The target is an Fe/B12 periplasmic-binding domain-containing protein from Bacillaceae, possibly just one domain of it. The site combines a largely hydrophobic helical surface with charged strand and loop residues, and the binder is an antibody Fv.

Target: MWQQLQSLLKRNETASVFIFDRGRRLYVMGYTGLPTSLYHSSGFQPGELVKKIIDAEQGYKEITLDLIPDYAGDRIFLLLPENPLSKLATMELMESPLWHSLPAVKNGHAYLVDAVKWNSSDAFTREKLMGVLPRLLGQSP

Starting Fv: VH: QVQLVQSGAEVKKPGSSVKVSCKASGGTFSRYIISWVRQAPGQGLEWMGGIILMIDITNYAQKFQGRVTITADESTSTAYMELSSLRSEDTAVYYCARDISILTDAFDIWGQGTMVTVSS VL: DIQMTQSPSTLSASVGDRVTITCRASRDIRNYLAWYQQKPGKAPKLLIYLAKTLQSGVPSRFSGSGSGTEFTLTISSLQPDDFATYYCQQSYDDPTSTFGGGTKVEIK

Here is the predicted structure of the unmutated complex.
């Protein structure tokens, strides 16, 4: 599956995964959730700061909004949570000048994805993700 | 251009209730986040609660849980705060204020305040 | 609830003085802190939000600093218009919010 997707990727592209949870608290995912499907030797790599989270054996880390540019990779997966307040926070971020200034966003490589559906570490979720990634990664902005 | 205009001063007896209105003009009311803050004479500011109109969620400070009700009427662009079982220590100026946004969470627009006096 | 402690409660200063007001949170609130100015009989006025961002229309002599549990509002050169009471406010403990006890800046 990843071998088929490599035609859509630059070599050594980084990806980052962000989610609002418990209201408007912002998290960057580490070794759990969607990253367990994304970070593969033939897939995406974590950026330097995300790798530190993973190396510290943290599933995720809370950050403030001003740190998003430091954690943002070549591609961004922004998870849409089910909680109404966190969903509003997600929408507000996407409307913000900060978000629009990110290279991944300018390049059309930021993806809004359902947290309930995709932010799991199980094999079933991973298989479903691999089926939809070609379409998602091939999208124009 | 956004303004919040509150109802006039009230004098109440202990045990009664008061309902203060806060009418918004300008902007898109349905996107507002309105909080209520009070200030007793010579005292500091105390957050009471707020309403996030886009998702119709209200939140209350623990101190006021069970006595305060915050509502809004989108057809009149008006938010309300009702405080029940009034006591003399509820004598204060009551402000409504608009939060800038979910992510910023600071009050950039304030109403003029409503004096509520509770006396026997 | 997160407790916000301001110090000093009152300070006397002269026009031209550098004034520093501190606000301490009982828990880490990241940068979710705002500063307000209030004059007698008036509603509070927002000065600074997210610890350091100056609100539009606020003079540049006001600045904010700090993160985590300790925050500072600085007035670099006090003006006659700056004699007022100042409040900090945390908004990290979503959905709740708490104000500090206030700092009254009086003319010496």
């Amino acid at each position: 599956m990843w071998q088929q997707l490599q035609s859509l990727l630059k070599r050594n592209e980084t990806a980052s995964v962000f989610i609002f949870d418990r209201g408007r608290r912002l998290y960057v995912m580490g070794y759990t959730g969607l990253p367990t499907s994304l970070y593969h030797s033939s897939g995406f790599q974590p950026g330097e700061l995300v790798k530190k989270i993973i190396d510290a054996e943290q599933g995720y880390k809370e950050i403030t909004l001003d740190l998003i540019p430091d954690y943002a990779g070549d591609r961004i997966f922004l998870l849409l949570p089910e909680n109404p307040l966190s969903k509003l926070a997600t929408m507000e971020l996407m409307e913000s000048p900060l978000w629009h200034s990110l290279p991944a966003v300018k390049n059309g490589h930021a993806y809004l994805v359902d947290a309930v559906k995709w932010n799991s570490s199980d094999a079933f979720t991973r298989e479903k993700l691999m089926g939809v990634l070609p379409r998602l990664l091939g999208q124009s902005p | 251009q956004v303004q919040l205009v509150q109802s006039g001063a009230e004098v109440k007896k202990p045990g009664s209730s008061v309902k203060v209105s806060c009418k918004a003009s300008g902007g898109t009311f349905s996107r507002y986040i309105i909080s209520w803050v009070r200030q007793a004479p010579g005292q500091g500011l105390e957050w009471m609660g707020g309403i996030i109109l886009m998702i119709d969620i209200t939140n209350y400070a623990q101190k006021f849980q069970g006595r305060v009700t915050i509502t809004a009427d989108e057809s009149t662009s008006t938010a309300y705060m009702e405080l029940s079982s009034l006591r003399s220590e509820d004598t204060a100026v009551y402000y409504c204020a608009r939060d800038i946004s979910i992510l910023t969470d600071a009050f950039d627009i304030w109403g003029q305040g409503t004096m509520v006096t509770v006396s026997s | 609830d997160i407790q916000m402690t301001q110090s000093p409660s009152t300070l006397s200063a002269s026009v031209g003085d550098r004034v520093t007001i501190t606000c301490r949170a009982s828990r880490d609130i990241r940068n979710y802190l705002a500063w307000y100015q209030q004059k007698p009989g008036k509603a509070p006025k927002l000065l600074i939000y997210l610890a350091k961002t100056l609100q539009s229309g606020v003079p540049s002599r006001f600045s904010g600093s700090g993160s985590g549990t300790e925050f500072t509002l600085t007035i670099s050169s006090l003006q006659p218009d700056d004699f007022a009471t100042y409040y900090c406010q945390q908004s990290y403990d979503d959905p709740t919010s708490t104000f500090g006890g206030g700092t009254k800046v009086e003319i010496k």

Numbering runs sequentially along each chain, and antibody residues are marked heavy or light. All structures and binding outcomes here come from a prediction model, not from measurement.

The first trial is heavy R31N+I55F. Heavy R31 forms a salt bridge with target E95, and heavy I55 rests against target P84, L85 and L88. Following this pair, the complex is predicted to be far less stable than the start. The variant cannot be placed reliably, so the lost charge and the bulkier ring both remain suspects.

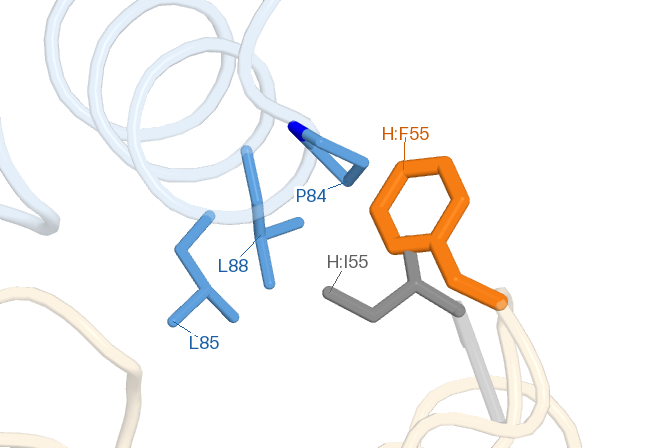
Heavy I55F by target P84, L85 and L88, with the old side chain gray, the new one orange and the target blue. In every panel, a dashed line is a polar contact in that particular model; the text counts only contacts that most of the models share.

Next comes heavy L103Y + light Y32N. Heavy L103, in CDR-H3, nestles among target F20, L65, A89, E92 and L93, while light Y32 lies against target R24. Predicted binding goes down sharply, and no dependable pose emerges. Tyrosine may be too large and polar for that pocket, though the light substitution could also contribute.

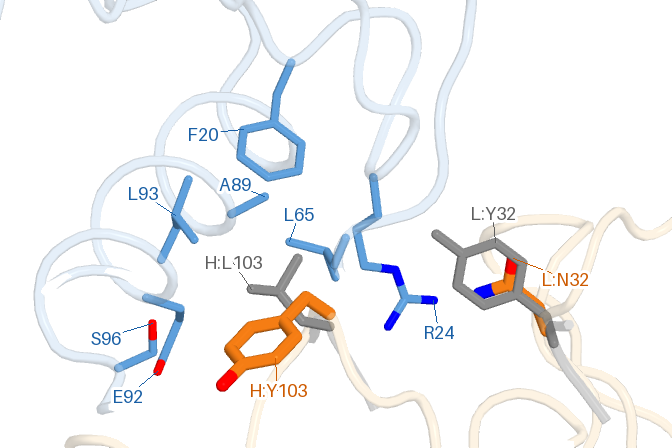
Heavy L103Y + light Y32N, with target F20, R24, L65, A89, E92 and L93.

Heavy I57R changes a CDR-H2 residue that only grazes target P84. Benchmarked against the starting design, it ranks higher for predicted binding and becomes the current lead. The arginine merely brushes target N83 and L85, so the contacts don't explain the gain.

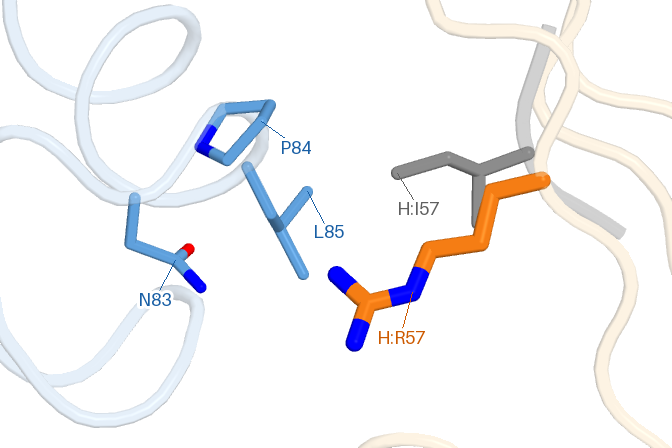
Heavy I57R beside target N83, P84 and L85.

Heavy I55Y+L103F puts aromatic rings at two aliphatic positions, one against target P84, L85 and L88, the other in the pocket by target F20. Set against the current lead, its predicted binding is far inferior. There is no trustworthy pose to inspect, but crowding at either spot is plausible.

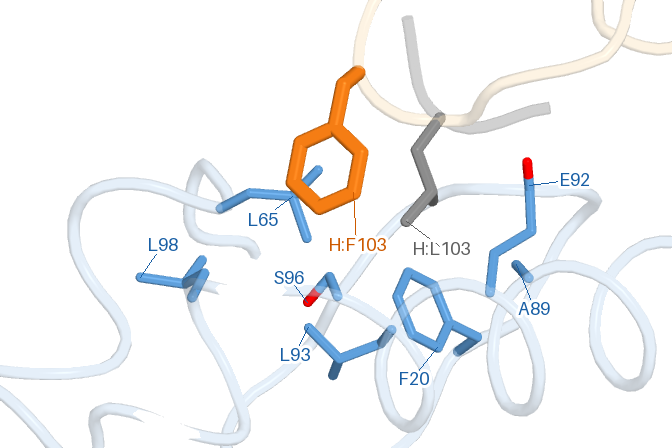
Heavy L103F among target F20, L65, A89, E92 and L93.

Heavy L103P alters only the pocket leucine, whose backbone also hydrogen bonds to target E92. Predicted binding is greatly reduced, and the model cannot settle on a pose. Proline is shorter, lacks a backbone NH and constrains the loop, so it probably compromises both pocket filling and backbone geometry.

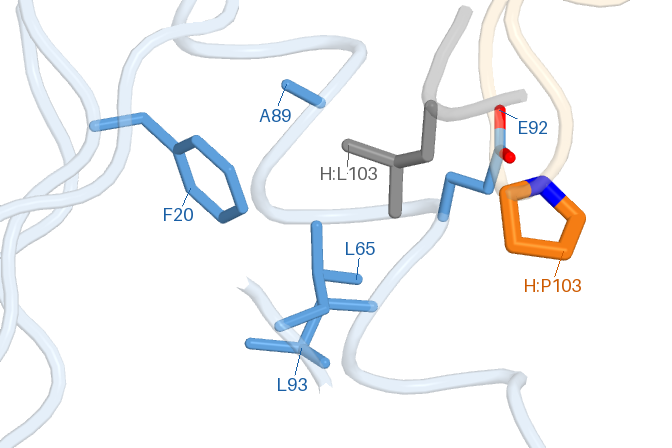
Heavy L103P laid onto the earlier design's pose, with target F20, L65, A89, E92 and L93.

In light Y32R+Y92F, the first tyrosine skims target R24 and T64, and the second contacts target R25 and hydrogen bonds to target E62. The modelled complex is about equally stable, and the current lead stays. Light R32 hydrogen bonds to the target R24 backbone but brings two positive charges together, while light F92 keeps only the target R25 contact. Gains and losses may cancel.

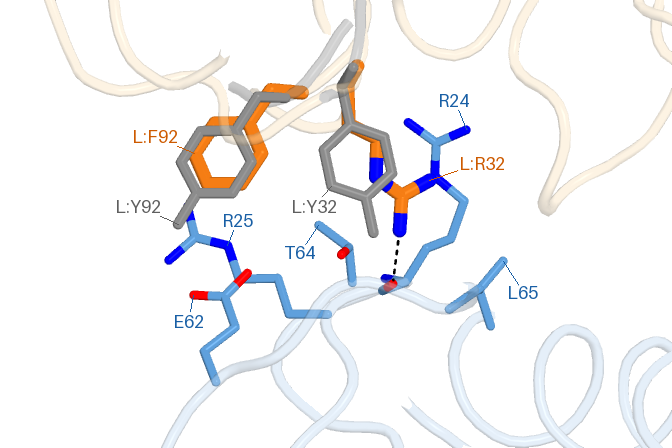
Light Y32R+Y92F near target R24, R25, E62 and T64.

Then comes heavy I102V + light R30M. Heavy I102 touches target R24, L85, L88 and A89, with backbone hydrogen bonds to target R24 and E92. Light R30 pairs with target E62 and touches T64. Predicted binding goes up, and both substitutions carry forward. Valine keeps the packing and the bond to target E92, methionine lies along target E62, I63 and T64, and light Y92 gains a hydrogen bond to target R25. Broader packing may outweigh the lost salt bridge, but neither substitution is tested alone.

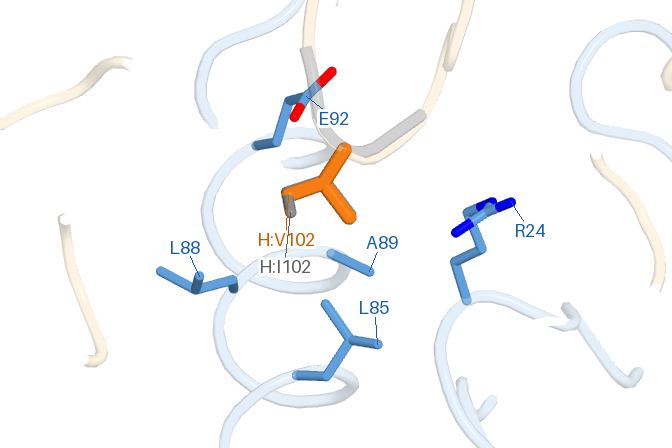
Heavy I102V with target R24, L85, L88, A89 and E92.

Light Y32F removes the hydroxyl from a ring now in faint contact with target R24. The variant ranks far below the current lead for predicted binding. Phenylalanine sits against target R24, but the pose shifts, and hydrogen bonds from heavy L103 to target E92 and light Y92 to target R25 disappear. That shift may matter more than the local contact.

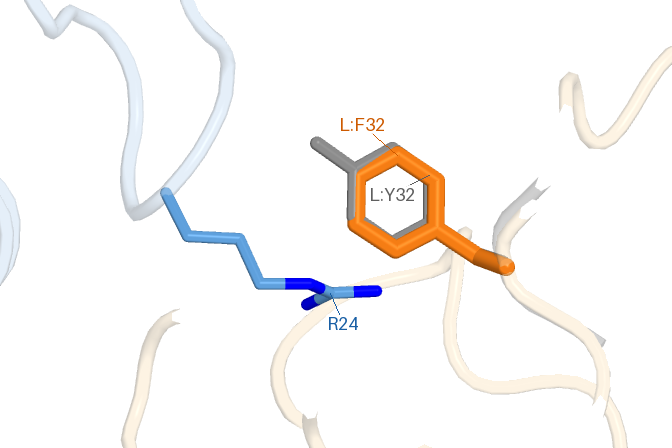
Light Y32F next to target R24.

Heavy V102I + light Y92E restores isoleucine where valine touches target R24, L85, L88 and A89, and replaces a tyrosine hydrogen bonded to target R25 and E62. Its predicted binding is inferior to the current lead's. Isoleucine packs against only target L85 and A89. Glutamate forms a salt bridge with target R25 but gives up target E62, so either loss could be responsible.

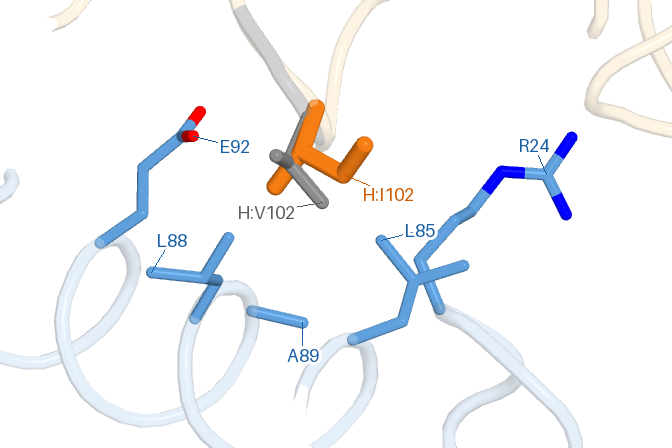
Heavy V102I with target R24, L85, L88, A89 and E92.

Heavy L103I + light Y92A changes the pocket leucine and that same tyrosine spanning target R25 and E62. Predicted binding is much reduced. Isoleucine loses target L93 and the backbone bond to target E92, and alanine has only a backbone bond to target R25. The pocket may need leucine's branching pattern, although the smaller light residue confounds this.

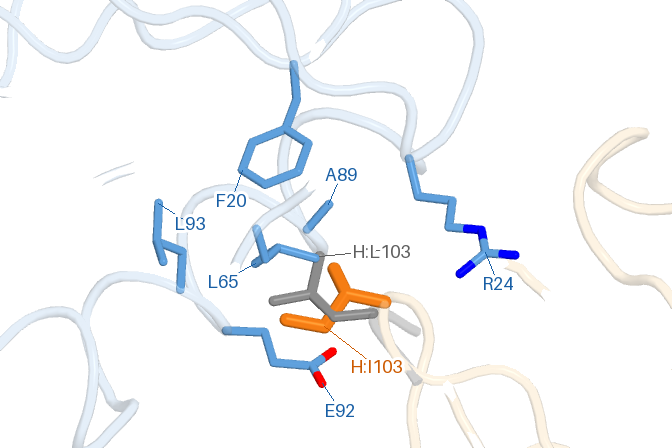
Heavy L103I among target F20, L65, A89, E92 and L93.

Light Y32D+D93G replaces residues that lightly touch target R24 and R25, respectively. The complex is predicted to be far less stable, with no reliable placement. Such faint contacts explain little, though glycine might loosen CDR-L3.

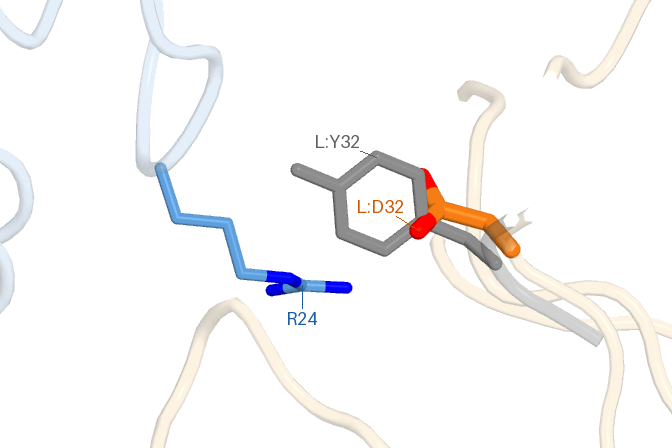
Light Y32D laid onto the earlier design's pose, beside target R24.

Heavy D105G + light Y92R removes a salt bridge to target R24 and the tyrosine bonded to target R25 and E62. Predicted binding goes up, making this the current lead. Glycine hardly reaches target R24, and arginine forms a salt bridge with target E62 despite the positive target R25 nearby. Heavy S101 and L103 lose their hydrogen bonds to target E92. The new charge pair may help, but the contacts don't fully explain the gain, and the credit can't be split.

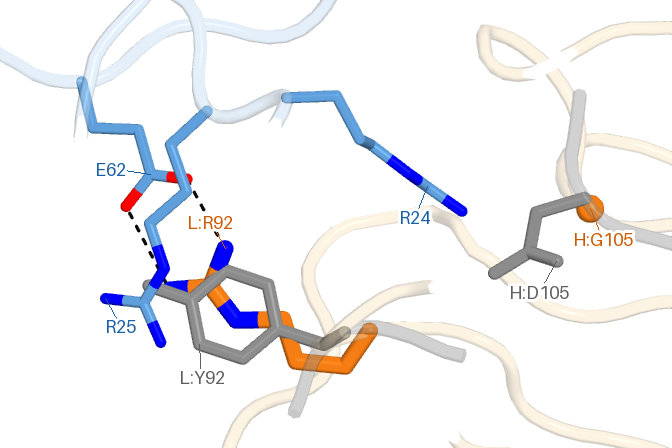
Light Y92R + heavy D105G near target R24, R25 and E62.

Heavy M54L + light Y32F changes residues resting against target L88 and R24, respectively. It ranks about level with the current lead for predicted binding and is not kept. Leucine only grazes target L88, while phenylalanine holds the target R24 contact. Since light Y32F alone was so costly earlier, its effect seems to depend on the surrounding sequence.

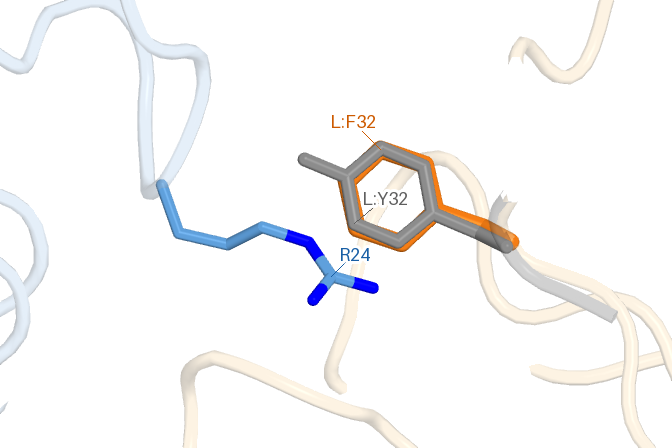
Light Y32F beside target R24.

Heavy I55S shrinks a side chain lying against target P84 and L85. Its predicted binding is inferior to the current lead's. Serine retains just a faint touch on target P84, which suggests this patch needs hydrophobic cover.

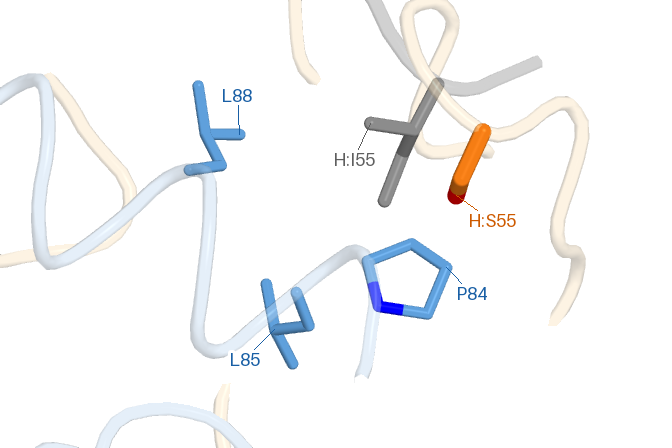
Heavy I55S by target P84, L85 and L88.

The best design overall carries heavy I57R+I102V+D105G and light R30M+Y92R. It ranks far above the start for predicted binding, with a confidently modelled interface.

Final Fv: VH: QVQLVQSGAEVKKPGSSVKVSCKASGGTFSRYIISWVRQAPGQGLEWMGGIILMIDRTNYAQKFQGRVTITADESTSTAYMELSSLRSEDTAVYYCARDISVLTGAFDIWGQGTMVTVSS VL: DIQMTQSPSTLSASVGDRVTITCRASRDIMNYLAWYQQKPGKAPKLLIYLAKTLQSGVPSRFSGSGSGTEFTLTISSLQPDDFATYYCQQSRDDPTSTFGGGTKVEIK

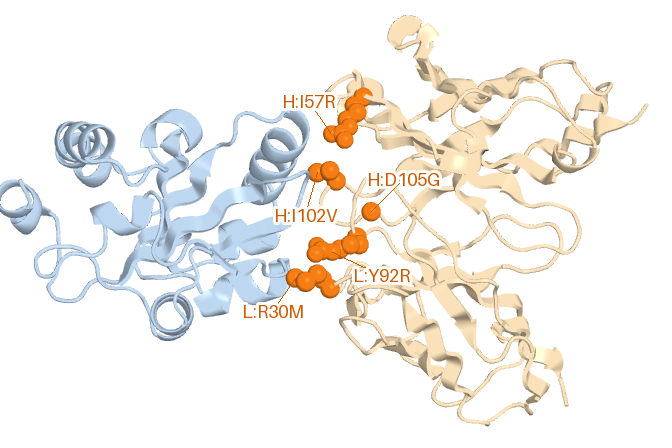
The final complex, target pale blue and binder pale orange, with side chains that differ from the start as orange spheres.

On the helical surface, the predictions favor aliphatic side chains: leucine at heavy 103 in the pocket of target F20, L65, A89 and L93, valine at heavy 102 against target L85, L88 and A89, and isoleucine at heavy 55 over target P84 and L85. Heavy R31 complements target E95, and arginine is favored at heavy 57 for unclear reasons.

On the charged side, the best model has light M30 along target E62 to T64, light R92 paired with target E62, light D93 paired with target R25, and light Y32, S91 and D94 around target R24. Salt bridges are negotiable, since two are given up in variants predicted to bind better. The predictions argue against proline at heavy 103 or serine at heavy 55 and, from paired substitutions only, against aromatics at either. They also call for caution at light 32, and every variant that replaces heavy L103 is predicted to bind far worse.